# Mutations in a minibinder against a Planctomycetia HAD family hydrolase

The target was a HAD family hydrolase from Planctomycetia.

Target sequence: MLILDIDETLLHATVQTLAHSPDCRIGPYVVYLRPYFTEFLEQTSQLFKLALWSSSSPDYVQAIVSQIIPASVSLEFAWSRDRCITRFDPEWQSYYYVKDLRKVKRCGYDLNRTLIVDDTPRKLERNYGNAIYVTPWFGDDRHDNELQRLAAYLPKLCGEPNLRRIEKRYWKNSGQF

Starting binder sequence: QKNSEKDLEEIEEEFDEFLDKIEEEYDKVLKEFRSSGSSSSSAARRALRRLWRQYINALQEFENFYNKNF

Predicted starting complex, target first:
Amino acid sequence: MLILDIDETLLHATVQTLAHSPDCRIGPYVVYLRPYFTEFLEQTSQLFKLALWSSSSPDYVQAIVSQIIPASVSLEFAWSRDRCITRFDPEWQSYYYVKDLRKVKRCGYDLNRTLIVDDTPRKLERNYGNAIYVTPWFGDDRHDNELQRLAAYLPKLCGEPNLRRIEKRYWKNSGQF
Amino acid sequence: QKNSEKDLEEIEEEFDEFLDKIEEEYDKVLKEFRSSGSSSSSAARRALRRLWRQYINALQEFENFYNKNF
């Protein structure tokens, strides 16, 4: 299974229109799709059971699923903020959301065969070798190739019996991706 | 191989137990810290930072363990 973050990973939603036209609008937000968005989701859906998990509101995530995710792509689930836990950072005196993979395990998914992708490493702090980190995207770099590189990398993993045994944190450092 | 001698599921359970103990103590101290109203005890603040560093260090060790020891 492949669990994907939404914002700054697959797309960028903002209230302020950037220097180029948005791809669509959801509520108060204009939405920019990350380059290779559709191809990435379609290609990875052939290799993995796909899911979404965002720290955004339930209404926002449901709107993304219904209006933006390609109809050809089936999702195991689309989780939002209510599935996250909150953690207090005493150094910054602020709360942040954590995608605790125990919630995935409790739904009956095998964590040995689960990958989770996020642009914000602290959201994945309670992972068990499942994490793949991507560079955050803010809609401004229209020549970004992160999803294309990730789509080229992920097939190397889909045959492995235990995905937690493979170093994935630095997947771009080999220069092959 | 150390991993062939120990089930990854068992290692995961050990990691969870260790992290859960730290989280439980952290949440107790955080509740006390918040219930102080507009004032915070220096002891509670020091305990939060100490448990936070212990928790973050443990998370880093466990992530390194999974990705490097197989």

All structures and outcomes described here came from computational prediction rather than measurement.

## Trial 1: L59K

L59, in binder helix 2, lay against target E125 and was changed to lysine. The variant ranked lower than the starting design and was dropped. K59 formed a salt bridge with E125, but binder E12 lost its bridge to target K105, and binder E63 its hydrogen bond to target Y133. The new charge pair may not have compensated for removing a hydrophobic side chain.

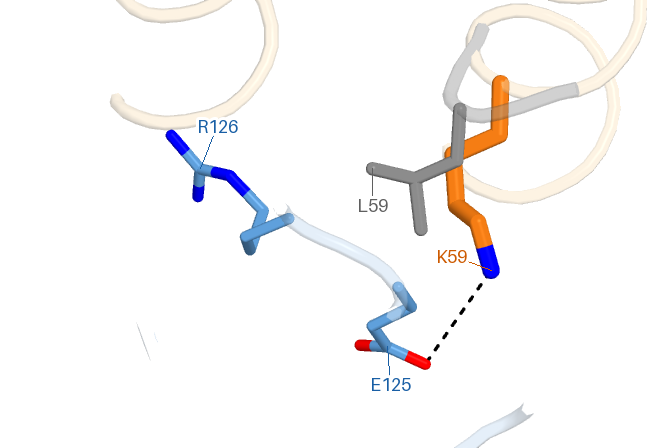
L59K beside target E125 and R126, with the old side chain in gray, the new one in orange and target residues in blue. Each close-up shows one of several predicted models, with close polar atoms joined by dashes; the text follows the consensus of the predictions, so the two can differ.

## Trial 2: W52L

Leucine replaced W52, a helix 2 residue nestled against target R87, F88, D89, P90 and Y96. Predicted binding was far weaker, and tryptophan was retained. The variant could not be placed reliably on the target, suggesting that the flat ring provided anchoring that an aliphatic side chain could not.

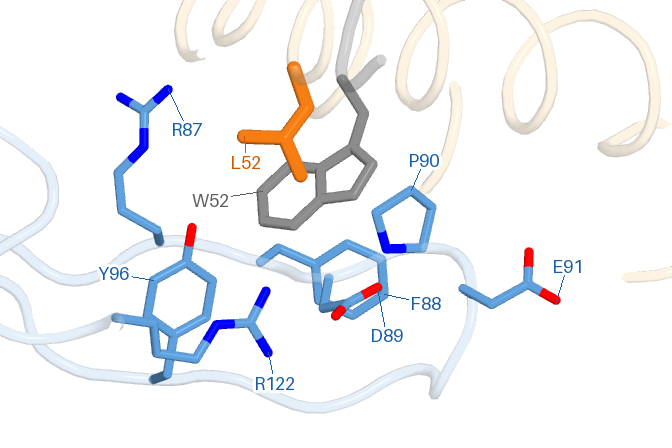
W52L with target R87 through E91, Y96 and R122.

## Trial 3: L48K

L48 in helix 2, which only grazed target P90, became lysine. The mutation was predicted to impair binding and was discarded. K48 remained just as peripheral, while binder W52 lost contact with target R87 and binder D16 lost its salt bridge to target R126. Any harm therefore appeared to be indirect.

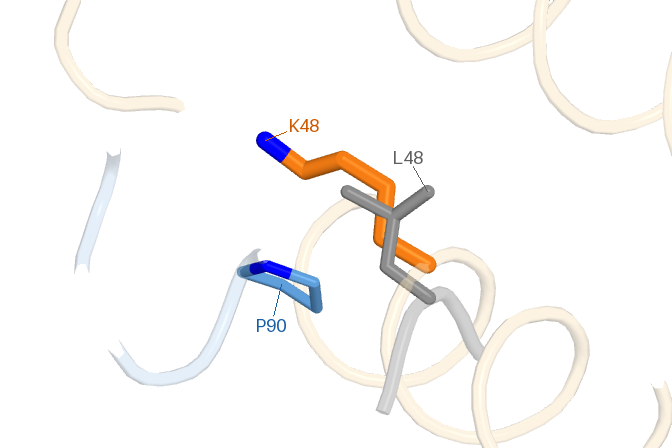
L48K near target P90.

## Trial 4: W52I

Isoleucine took the place of W52 and its ring contacts with target R87 through P90 and Y96. The design ranked far lower and was set aside. Again, no dependable binding geometry emerged. Together, the leucine and isoleucine results implied that hydrophobicity alone was insufficient here.

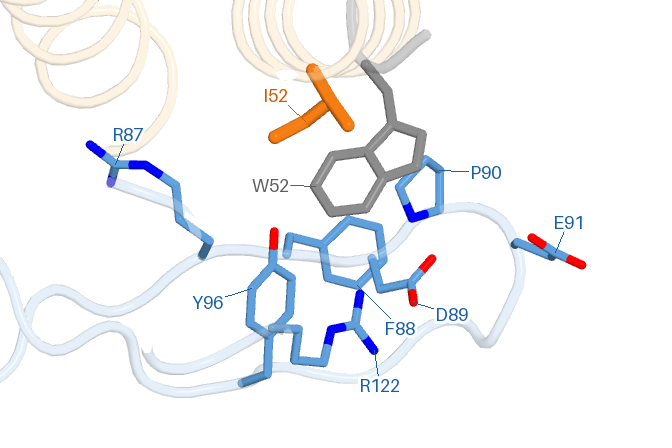
W52I with target R87 through E91, Y96 and R122.

## Trial 5: D27E

D27 in helix 1, in marginal contact with target R87, was lengthened to glutamate. Predicted affinity was essentially unchanged, so the starting design remained the running best. E27 kept the same charge and engaged R87 no more closely, which probably explained the neutral result.

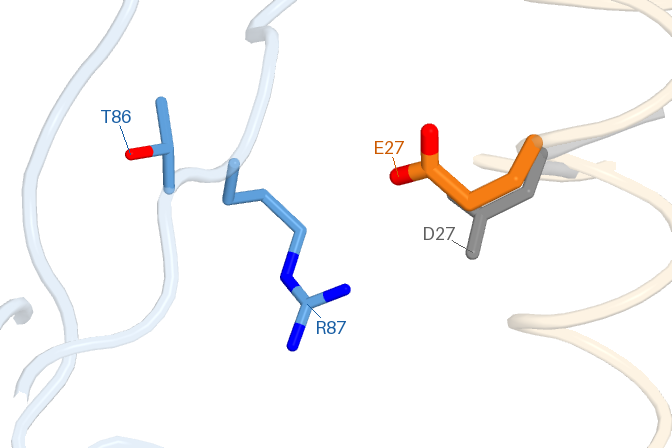
D27E near target T86 and R87.

## Trial 6: L30R + L48F + E63D

Before these mutations, L30 in helix 1 rested on target F88. In helix 2, L48 skimmed target P90, while E63 hydrogen-bonded to target N127 and Y133 and touched R169. The predicted effect was negative, and none was kept. R30 still met F88, F48 lay against F88 and P90, and D63 gained a salt bridge to R169 while losing the Y133 bond. The shorter acid or the charge beside F88 may have been costly, but their effects could not be separated.

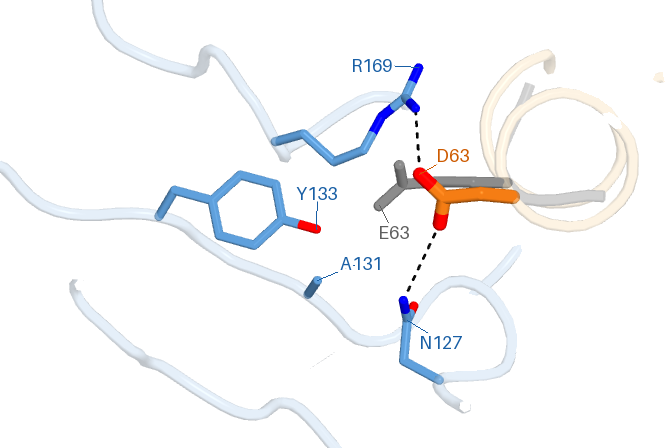
E63D among target N127, A131, Y133 and R169.

## Trial 7: E9L + D27S + L48A

This trial changed E9 in helix 1, which had no stable partner, along with D27 and L48, which brushed target R87 and P90, respectively. Predicted affinity was lower, and the running best stood. Neither L9 nor S27 engaged the target steadily, and A48 stayed marginal. Binder E12 and E63 lost their bonds to target K105 and N127, respectively. Removing acids may have reduced attraction to this basic surface, although the local contacts offered little explanation.

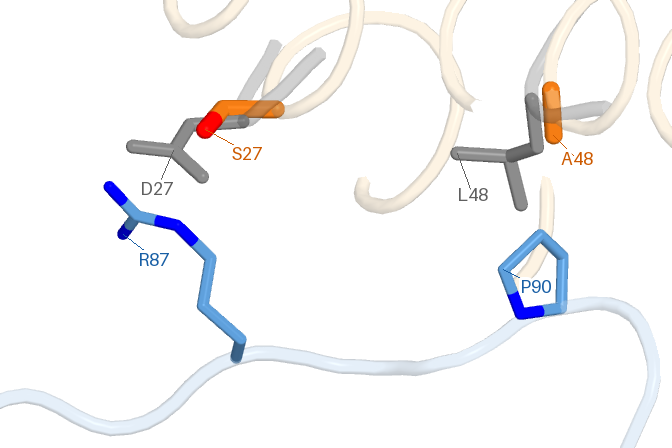
L48A and D27S with target P90 and R87.

## Trial 8: E5D + R45L

Neither E5 in helix 1 nor R45 in helix 2 had a persistent target contact before becoming aspartate and leucine. The pair ranked higher and became the running best. L45 reached target Q93, and binder R49 gained a hydrogen bond to the backbone of target P90, whereas D5 remained unengaged. Better packing against this part of the target was a plausible cause, though neither mutation was tested alone.

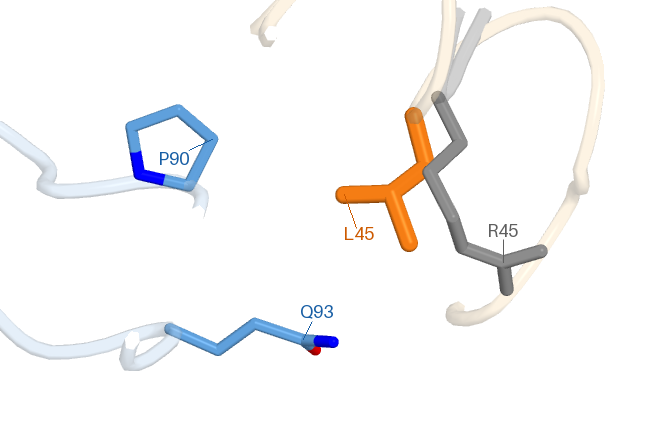
R45L beside target P90 and Q93.

## Trial 9: Y55Q

Y55 in helix 2, which leaned on target R87, was replaced by glutamine. Predicted binding was weaker than for the running best, so tyrosine stayed. Q55 hydrogen-bonded to R87, but binder L45 lost target Q93 and binder D16 lost its salt bridge to target R126. A broad aromatic face likely supported the arginine better than a flexible amide.

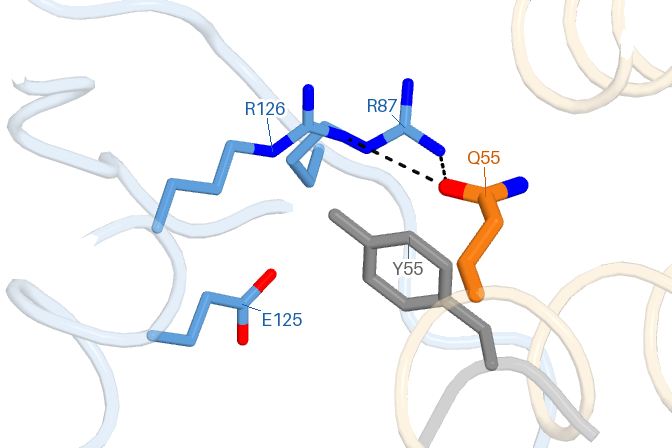
Y55Q with target R87, E125 and R126.

## Trial 10: W52H

In the running best, W52 contacted target R87, D89, P90 and Y96. Its replacement by histidine was predicted to improve binding and was carried forward. H52 stayed against P90 and hydrogen-bonded to R87. Nearby, binder Y55 gained contacts with target E125 and R126, although binder D16 and D20 lost their salt bridges to R126. Unlike leucine and isoleucine, histidine shares tryptophan's flat aromatic shape and hydrogen-bonding nitrogen, which may have mattered more than size.

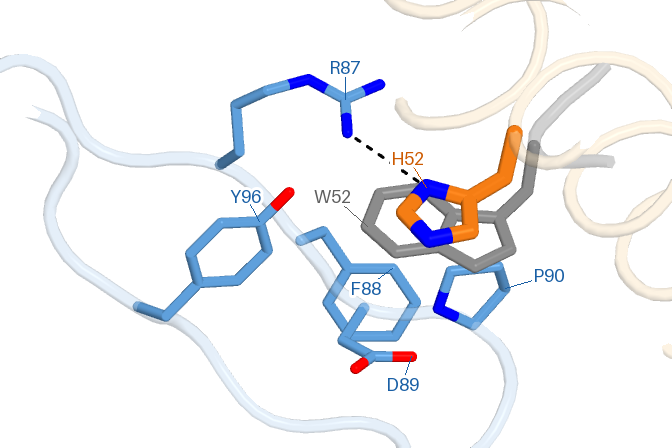
W52H with target R87 through P90 and Y96.

## Trial 11: L45H + R49H + F70Y

In helix 2, L45 touched target P90 and Q93, and R49 lay along target P90 while salt-bridging E91. The binder's terminal F70 scarcely reached target R165. Mutating all three left the ranking about level, and the running best was retained. H45 hydrogen-bonded to the P90 backbone and Y70 made a backbone hydrogen bond with R165, but H49 lacked the salt bridge. Gains and losses may have cancelled.

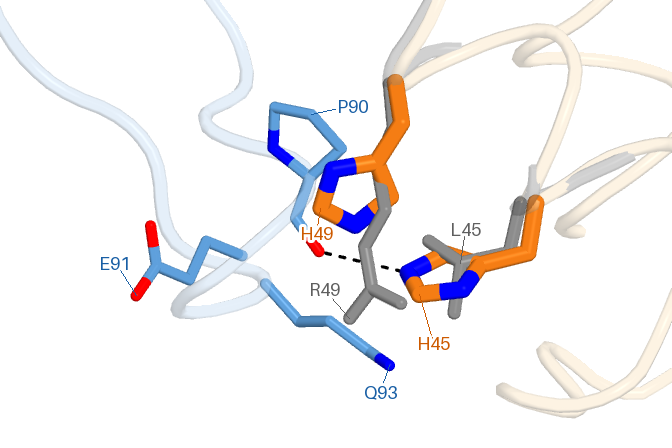
R49H and L45H beside target P90, E91 and Q93.

## Trial 12: D16L + E23D + F70Q

In helix 1, D16 hydrogen-bonded to target Y128 and E23 formed salt bridges with target R87 and R126, while terminal F70 sat at the fringe of target R165. The predicted effect of the three mutations was positive, giving a new running best. L16 settled against target R102 and R126, and D23 preserved both bridges. Q70 hydrogen-bonded to the backbone of target R164 and lay along R165, I166 and E167. Binder N3 and D5 also gained hydrogen bonds to target R165 and N162, respectively. Leucine may have suited the arginines' aliphatic stems while glutamine secured the terminus, but no single mutation could be credited.

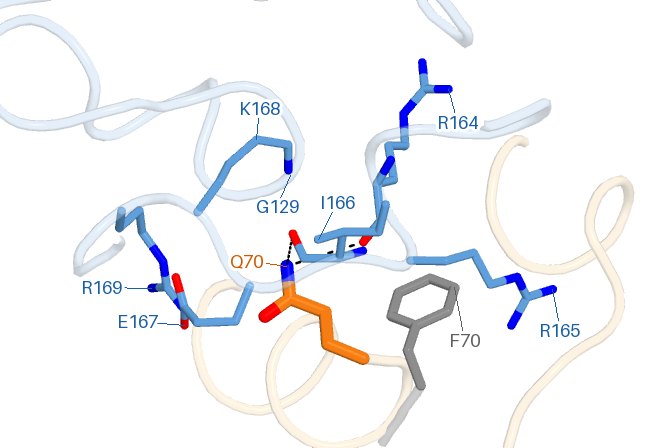
F70Q with target G129 and R164 through R169, with the old binder superimposed on the new pose.

## Trial 13: E17D + L19A

Two helix 1 residues were shortened: E17, which lightly touched target R102, and L19, which rested against target R126. This combination ranked lower and was not adopted. D17 gained a salt bridge to R102, but A19 hardly reached R126, and binder N3 and D5 lost their bonds to target R165 and N162. The lost leucine packing may have outweighed the added charge pair.

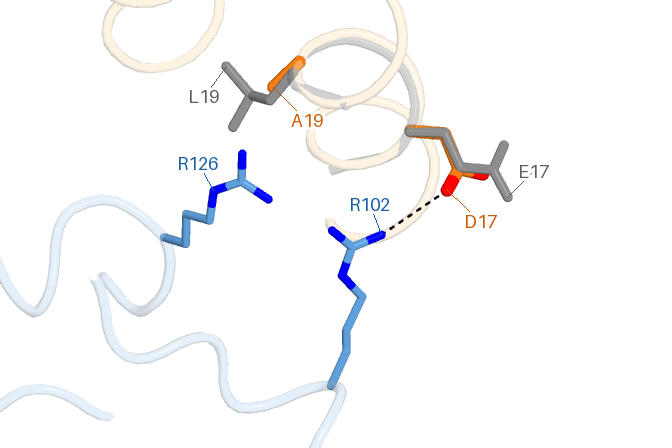
E17D and L19A with target R102 and R126.

## Trial 14: L16Y + L48Q

Tyrosine replaced L16, which adjoined target R102 and R126, and glutamine replaced L48, by then in contact with target F88. Predicted affinity was much lower, so both leucines were kept. Y16 retained R102 and hydrogen-bonded to target N127 but left R126, which also lost its salt bridge to binder D20. Q48 still touched F88. A bulky ring disturbing the arginines or a polar amide beside F88 could each have contributed.

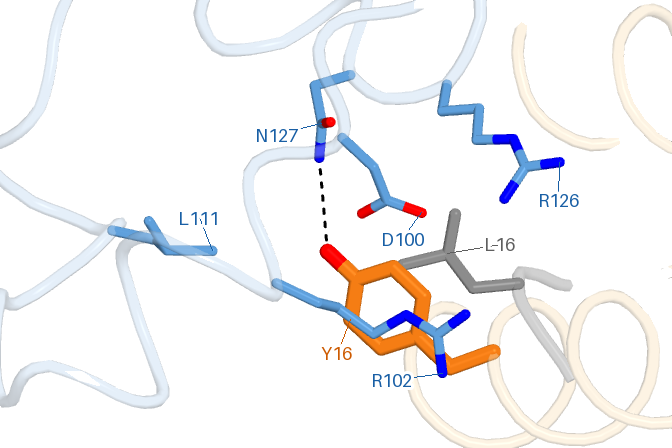
L16Y among target D100, R102, L111, R126 and N127.

## Trial 15: R49K + L59V

These conservative helix 2 mutations involved R49, which touched target P90 and salt-bridged E91, and L59, which met target E125. Predicted binding was about the same, and neither was carried forward. K49 kept the packing without the bridge, while V59 contacted both E125 and target Y128. Valine, unlike the earlier lysine, may have been tolerated because it remained nonpolar.

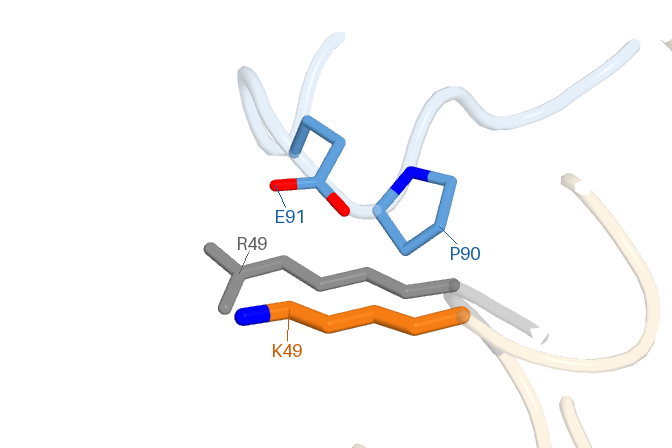
R49K beside target P90 and E91.

## Final design: E5D + D16L + E23D + R45L + W52H + F70Q

The best design overall, from trial 12, ranked far higher than the start and had a confidently predicted interface.

Final binder sequence: QKNSDKDLEEIEEEFLEFLDKIDEEYDKVLKEFRSSGSSSSSAALRALRRLHRQYINALQEFENFYNKNQ

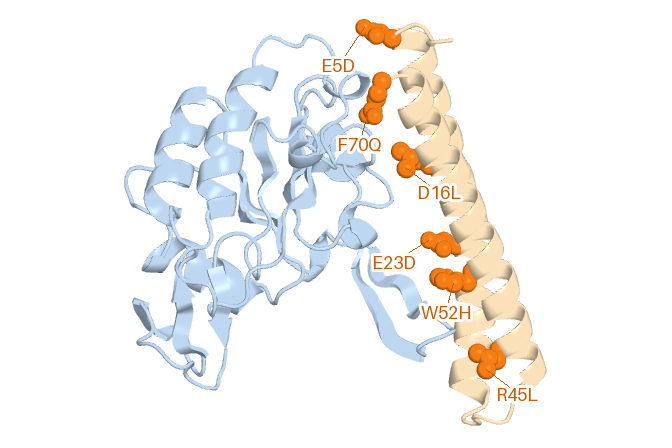
The final complex, with the target in pale blue, the binder in pale orange and side chains that differ from the start as orange spheres.

The predictions favored an acidic helix 1 facing the target's basic residues: binder D20 and D23 against target R87, R102 and R126, and binder D5, E9, E12 and E13 against target K105, R164 and R165. Between these groups, leucines at binder positions 16 and 19 appeared to suit the arginine stems, although they were varied only in combinations. Binder Y26, L30 and L48 covered target F88.

On helix 2, the clearest preferences were a flat, hydrogen-bonding ring at position 52 beside target P90, with histidine ranking highest, and tyrosine over glutamine at 55, among target R87, E125 and R126. A nonpolar residue suited position 59. Leucine at 45 and a terminal glutamine bonding to the target backbone each belonged to a favorable combination.

The predictions disfavored aliphatic residues at binder position 52, lysine at 48 or 59, and the combinations that placed tyrosine at 16 or alanine at 19. An added salt bridge or hydrogen bond often accompanied weaker predicted binding when it came at the expense of a leucine or an aromatic ring.